# Editing a minibinder against a bacterial DUF3127 protein

The target was a bacterial DUF3127 domain-containing protein, with this sequence: MEVSGKVKKVFETQTFDSGFRKRELIVTTEEQYPQHISIEFLQDKVDLLNDIIEGAAVKVSINLRGREWTNPEGVTRYFNSIVGWRLEKMDGQSASAPADMPSVPPVDMSSDSKGEDFDDLPF

The starting design was a 76-residue minibinder with three helices: SNYNAAAGAGGLMSERDLLALARYTLNSIRRGDVEMAEDYLFMFEKEAIRSGLADRLMQRISRRLKRLIEEAKARQ

Predicted structure:
């Protein structure tokens, strides 16, 4: 699945100490009624945006993610994400095209502790 | 702010709901449902950033939950 258009904005990378990294790209589609599409890049994919400037014509390969969560008060919320995993500049250059993208980020933290440490959580 | 972070409610997540999501993450770990725990932690981190709530407390919660998930994965 792909989104094509012009780069409207490239946000700075946001991080958590857990190792989570996210960077947002806004692409404006070039159709009769332009759409401003927010595409997030995760983990090492944030580096795909390093050379991207506003106004650049791009084609972005994406996955849709969707989750449902009902809070303790019974209110259901839907979480949708547009996740970018490949970016191609539309100057005719071919980007490499990996066949697959992992469905979840790898969760790889070194830990020497073997046990549950639930008592340290503030909730 | 991030207009197209799609949600059925359309609004930013409150601190109260964000902490509830962290508890759901922990409960999933306790049940051994690592895949669900990873999904809830992902939502927690994303929504904390989107709602401007990624403060020192939320950073600590995220780090602890990630460690617990990794320990649970190692036992499987």
């Amino acid at each position: 699945m792909e989104v094509s258009g012009k780069v409207k904005k490239v946000f700075e990378t946001q991080t958590f100490d857990s190792g989570f990294r996210k960077r947002e790209l806004i692409v404006t589609t070039e159709e009769q009624y332009p759409q401003h599409i927010s595409i997030e890049f995760l983990q090492d994919k944030v580096d795909l945006l390093n050379d991207i400037i506003e106004g650049a014509a791009v084609k972005v390969s994406i996955n849709l993610r969707g989750r449902e969560w009902t809070n303790p008060e019974g209110v259901t919320r839907y979480f949708n994400s547009i996740v970018g995993w490949r970016l191609e500049k539309m100057d005719g250059q071919s980007a490499s095209a990996p066949a697959d993208m992992p469905s979840v980020p790898p969760v790889d933290m070194s830990s020497d502790s073997k046990g549950e440490d639930f008592d340290d959580l503030p909730f | 702010s991030n207009y197209n972070a799609a949600a059925g409610a359309g609004g930013l997540m409150s601190e109260r709901d964000l902490l509830a999501l962290a508890r759901y993450t922990l409960n999933s770990i306790r049940r051994g449902d690592v895949e669900m725990a990873e999904d809830y932690l992902f939502m927690f981190e994303k929504e904390a950033i989107r709602s401007g709530l990624a403060d020192r407390l939320m950073q600590r919660i995220s780090r602890r939950l990630k460690r617990l998930i990794e320990e649970a994965k190692a036992r499987q």

The site combined a face of the target's strands with its acidic C-terminal tail. The strands presented aromatic patches at F16 and F20 and at W69 and F79, with R65, R67 and R77 nearby, while the tail offered F118, L121, P122 and F123. All structures and binding outcomes here were computed, so experiments might show something different.

## Step 1: D39->N

Binder D39, in helix 2, lay against target R67 and formed a salt bridge with it. The predicted outcome of D39->N was a loss of binding. The variant could not be placed reliably, but since asparagine keeps the size and removes the charge, the charge pairing probably mattered.

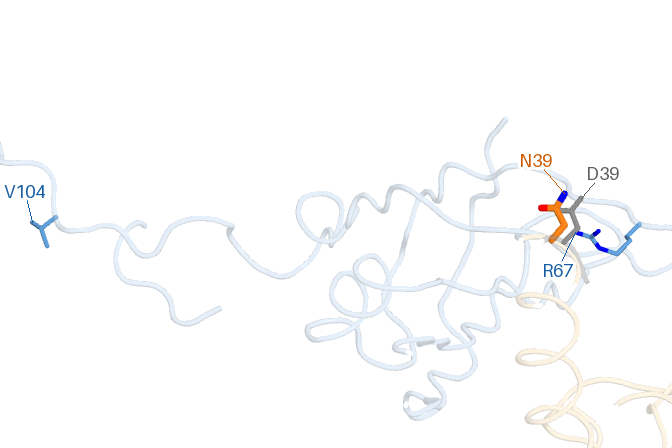
D39->N, with the old side chain in gray, the new one in orange, and target R67 and V104 in blue. Here and below, any dashes link polar atoms that lie close in one sampled model; some don't hold up in repeat predictions, and the text doesn't count them.

## Step 2: E45->R + E70->I

Binder E45, in helix 2, rested on target F16 and F20 and hydrogen-bonded to S18; binder E70, in helix 3, touched target M109. The binder bearing both edits was predicted to stick far worse than the running best. No dependable pose emerged. A long, positive arginine may have suited the aromatic patch poorly, but either edit could have been responsible.

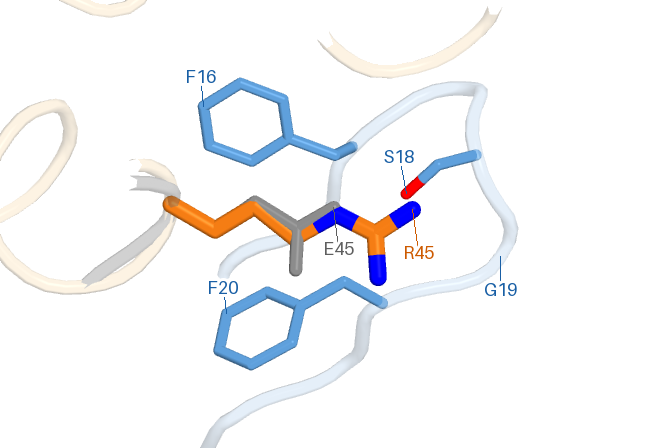
E45->R near target F16, S18 and F20, with the variant laid onto the earlier pose.

## Step 3: E45->P

This edit replaced only binder E45, the neighbor of target F16, S18 and F20. Following E45->P, the target was expected to be bound far more weakly than by the running best. The new contacts were uncertain. Proline lacks the backbone hydrogen a helix needs and likely distorted helix 2.

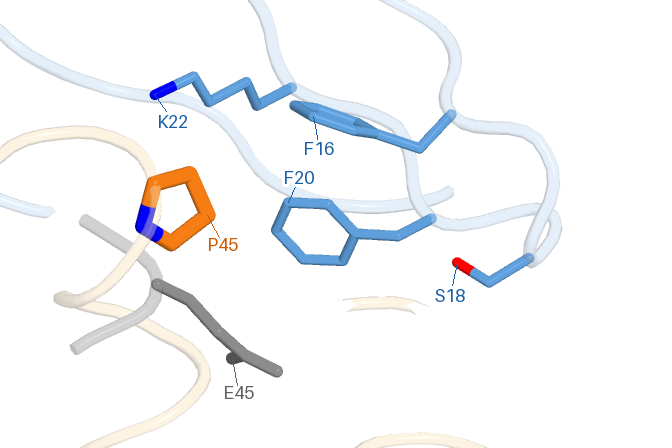
E45->P beside target F16, S18, F20 and K22.

## Step 4: S62->Y

Binder S62, in helix 3, touched target F16 and hydrogen-bonded to S18. What S62->Y produced was much weaker predicted binding. The model settled on no clear arrangement; plausibly, a tyrosine ring could not fit where serine had sat.

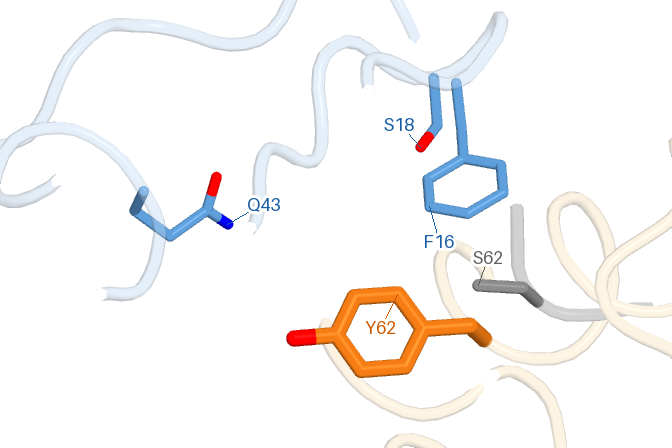
S62->Y beside target F16, S18 and Q43.

## Step 5: Q59->W

Binder Q59, in helix 3, hydrogen-bonded to the backbone of target T15 and D17 and leaned on target F16 and D17. With Q59->W, computed affinity diminished versus the running best. The binder's placement was unclear, but a bulky, rigid tryptophan probably could not reproduce the backbone bonds of the glutamine amide.

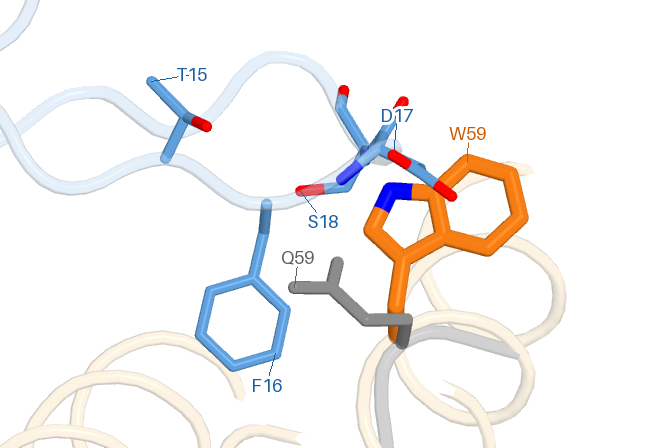
Q59->W near target T15, F16, D17 and S18, with the variant laid onto the earlier pose.

## Step 6: A6->S

Binder A6, in the N-terminal loop, had no lasting target contact. The outcome of A6->S was no real change in predicted binding, and the edit was not kept. Serine likewise found no steady partner. Elsewhere, binder R63 gained a salt bridge with target D112, without evident benefit.

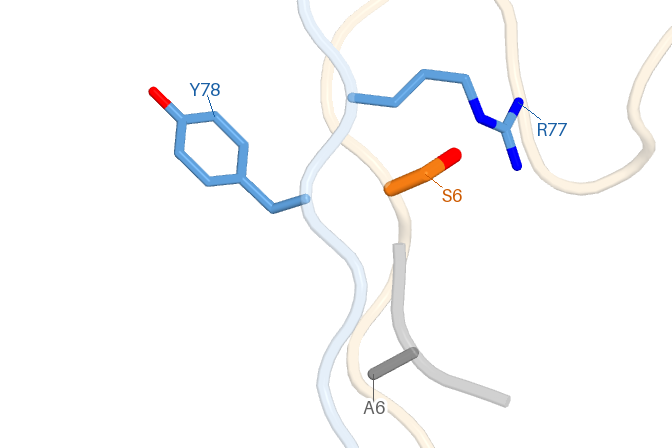
A6->S near target R77 and Y78, with the old binder laid onto the new pose.

## Step 7: E71->K

Binder E71, late in helix 3, hydrogen-bonded to target S113. The binder bearing E71->K was predicted to stick about as well as the running best, which stayed in place. Lysine only grazed target E116, suggesting that neither this contact nor the original bond contributed much.

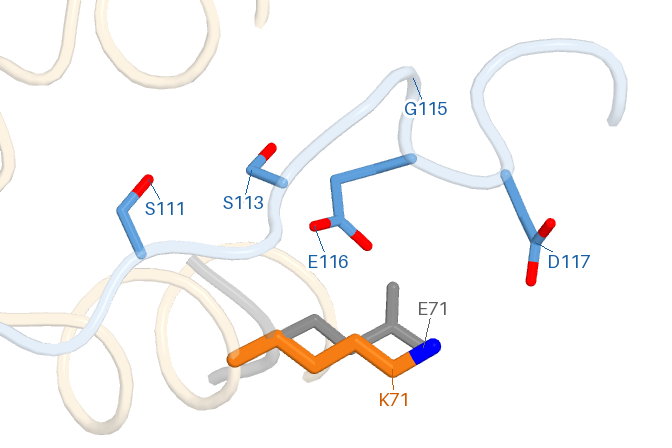
E71->K beside target S113, E116 and D117.

## Step 8: A7->P + K66->E

Binder A7, in the N-terminal loop, had no stable partner, while binder K66, in helix 3, lay against target S18 and M109. Following these edits, the target was expected to be bound far worse than by the running best. There was no trustworthy pose to inspect. Glutamate may have been repelled by the acidic tail, or proline may have constrained the loop; the two effects were not separated.

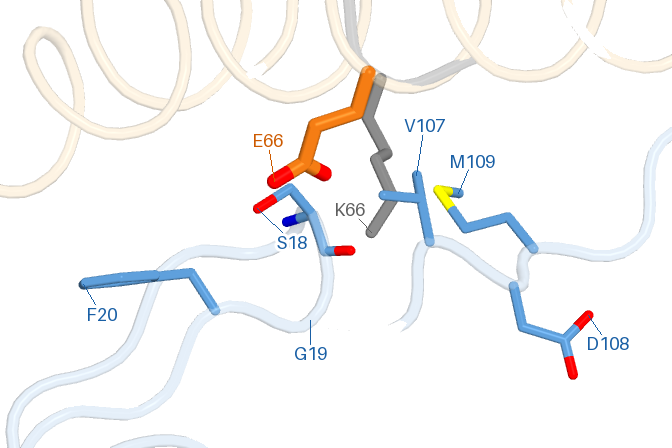
K66->E near target S18, D108 and M109, with the variant laid onto the earlier pose.

## Step 9: A5->V + L26->K

Binder A5, in the N-terminal loop, made no persistent contact; binder L26, in helix 1, nestled against target F118, L121 and F123. What the pair produced was essentially unaltered predicted binding, and neither edit was kept. Valine stayed unengaged. Lysine retained leucine's partners and hydrogen-bonded to the backbone of target F123, its long hydrocarbon stem presumably standing in for leucine.

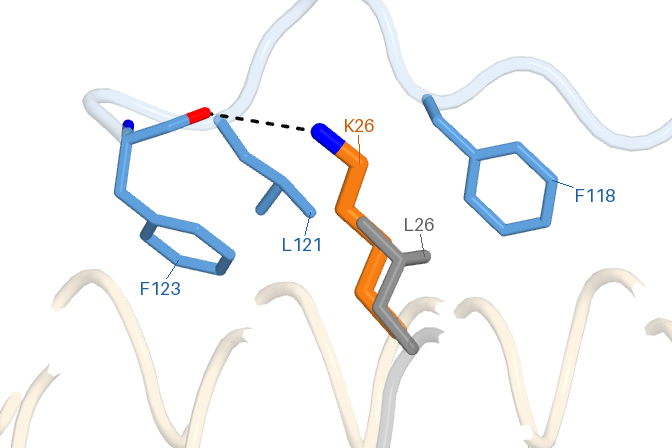
L26->K beside target F118, L121 and F123.

## Step 10: E45->I

The running best was still the starting design, whose E45 met target F16 and F20 and hydrogen-bonded to S18. With E45->I, computed affinity improved greatly, and the variant became the running best.

Isoleucine kept the contacts with both rings and gave up the hydrogen bond. Binder Y40 gained a bond to the backbone of target E68, while binder Y24 lost its bond to the backbone of target T70. Binder F42 traded target R65 for Q43, and binder K46 moved its packing from target E40 to F20. The likely reason for the gain was that isoleucine covered the phenylalanines without burying a charge, as glutamate or arginine would, or disrupting the helix, as proline would.

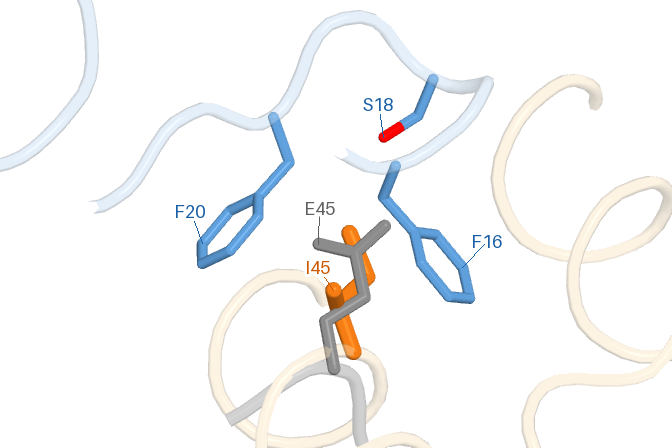
E45->I beside target F16, S18 and F20.

## Step 11: Y3->H

Binder Y3, in the N-terminal loop, only brushed target V75, T76 and R77. Following Y3->H, the binder was predicted to bind about as tightly as the running best, and the edit was dropped. Histidine made no steady contact, and the pose shifted. Binder M36 reached target R67, binder L26 and L68 left target F118, and binder K66 left target M109. Those tail contacts appeared dispensable or replaceable.

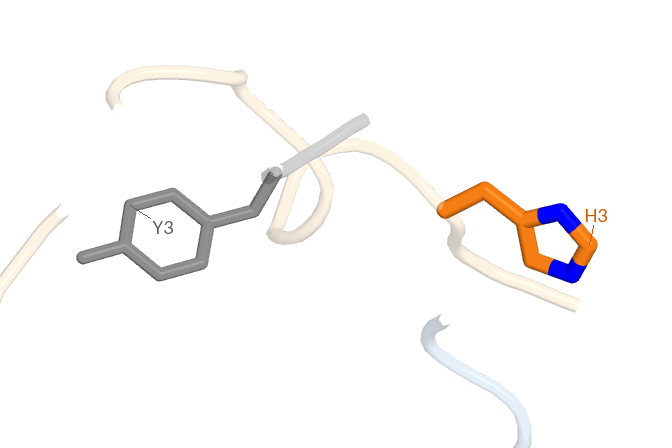
Y3->H, with the old binder laid onto the new pose and no target residue close enough to draw.

## Step 12: R23->F

Binder R23, in helix 1, lay against target F123 and hydrogen-bonded to its backbone. The predicted outcome of R23->F was a loss of binding. Phenylalanine scarcely reached target P122 and F123, and the pose moved. Binder Y40 and M43 gained contact with target W69, and binder R64 bonded to the backbone of target F123. However, binder Y40 lost its bond to target E68, and binder L26 and L68 left target F118. The end of the target chain may have preferred a long, positive hydrogen-bond donor here to another ring.

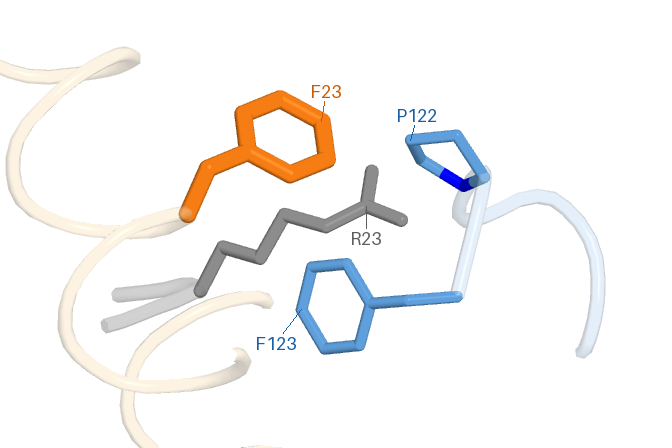
R23->F beside target P122 and F123.

## Step 13: D17->E + M43->I

Binder D17, in helix 1, touched target W69 and N71 and hydrogen-bonded to the latter; binder M43, in helix 2, rested on target R67 and F79. The binder bearing both edits was predicted to stick better than the running best, and both were carried forward.

The new side chains kept those contacts, and binder E17 added a salt bridge with target R77, while binder K66 lost touch with target M109. Glutamate's extra methylene plausibly brought its charge within reach of the arginine. Isoleucine may also have fitted better, so neither edit could be credited alone.

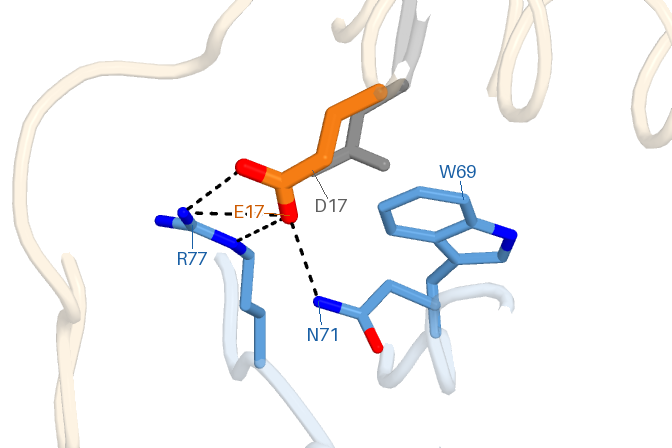
Binder D17->E beside target W69, N71 and R77.

## Step 14: G11->D

Binder G11, in the N-terminal loop, hydrogen-bonded through its backbone to target R77. Following G11->D, the target was expected to be bound about as well as by the running best, so glycine stayed. Aspartate preserved the bond and added no salt bridge, consistent with a contact that needed only the backbone.

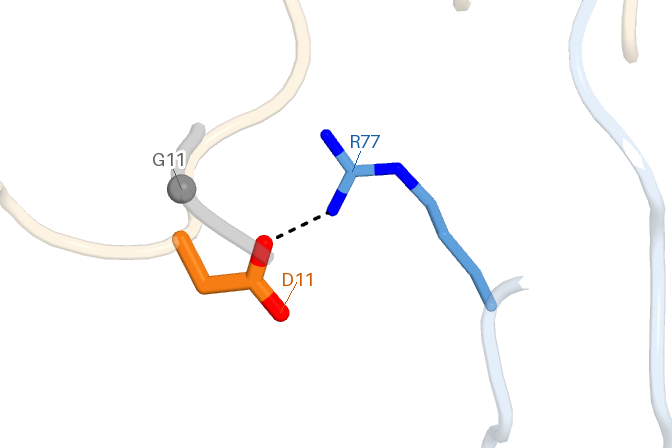
G11->D beside target R77.

## Step 15: Y3->R + E17->D

Binder Y3 had no steady loop contact by this point, whereas binder E17 touched target W69, hydrogen-bonded to N71 and paired with R77. What these edits produced was far weaker predicted binding. The pose shifted, and neither new residue held on to the target. Shortening the acid may have cost the salt bridge, but aspartate had reached target W69 and N71 in earlier designs. The new arginine, or the combination with binder I43, could therefore also have contributed.

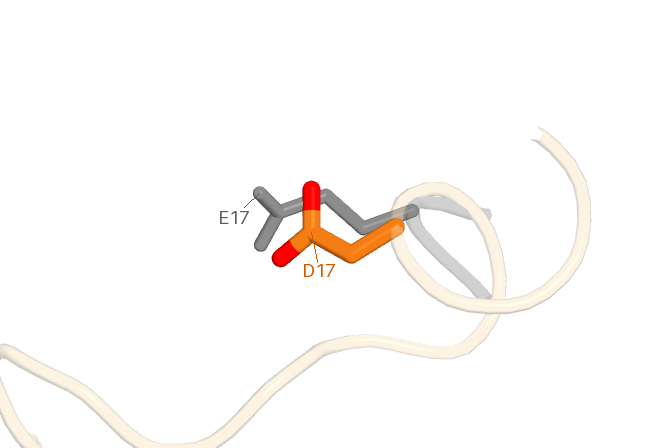
Binder E17->D, with the old binder laid onto the new pose and no target residue close enough to draw.

## Step 16: S1->H

Binder S1, at the N-terminus, had no lasting target contact. With S1->H, computed affinity stayed near that of the running best, and the edit was not adopted. Histidine was equally unengaged, which probably explained the lack of effect.

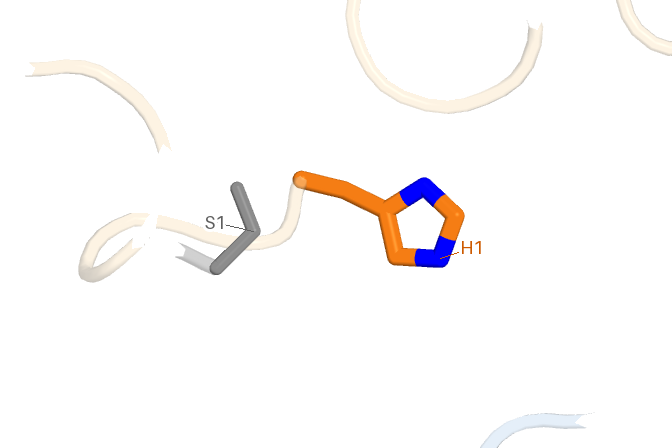
S1->H, with the old binder laid onto the new pose and no target residue close enough to draw.

## The resulting design

The overall best came from step 13 and carried D17->E + M43->I + E45->I. It was predicted to bind far better than the starting design, with a confidently modelled interface.

Its sequence was: SNYNAAAGAGGLMSERELLALARYTLNSIRRGDVEMAEDYLFIFIKEAIRSGLADRLMQRISRRLKRLIEEAKARQ

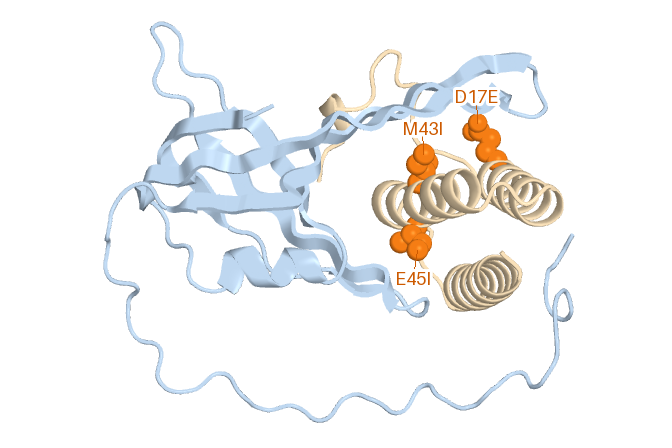
The final complex, with the target in pale blue, the binder in pale orange and the side chains that differ from the start as orange spheres.

## What the target wanted from a binder

Most clearly, the predictions favored a nonpolar side chain, isoleucine, at binder position 45 against target F16 and F20. Nearby, they favored a small residue at binder 62 and a hydrogen-bonding one at binder 59. By the target's arginines they favored acids: binder D39 facing R65 and R67, and binder E17 reaching R77, though the latter was supported only together with binder I43 against target R67 and F79. At target F123, they preferred arginine to phenylalanine at binder 23.

The predictions argued against proline at binder 45, large aromatics at 59 and 62, and neutralizing 39. Arginine at binder 45 and glutamate at 66 were suspect, but each appeared only in a paired edit. Single edits in the binder's N-terminal loop, and lysine at binder 26 or 71, offered no predicted gain.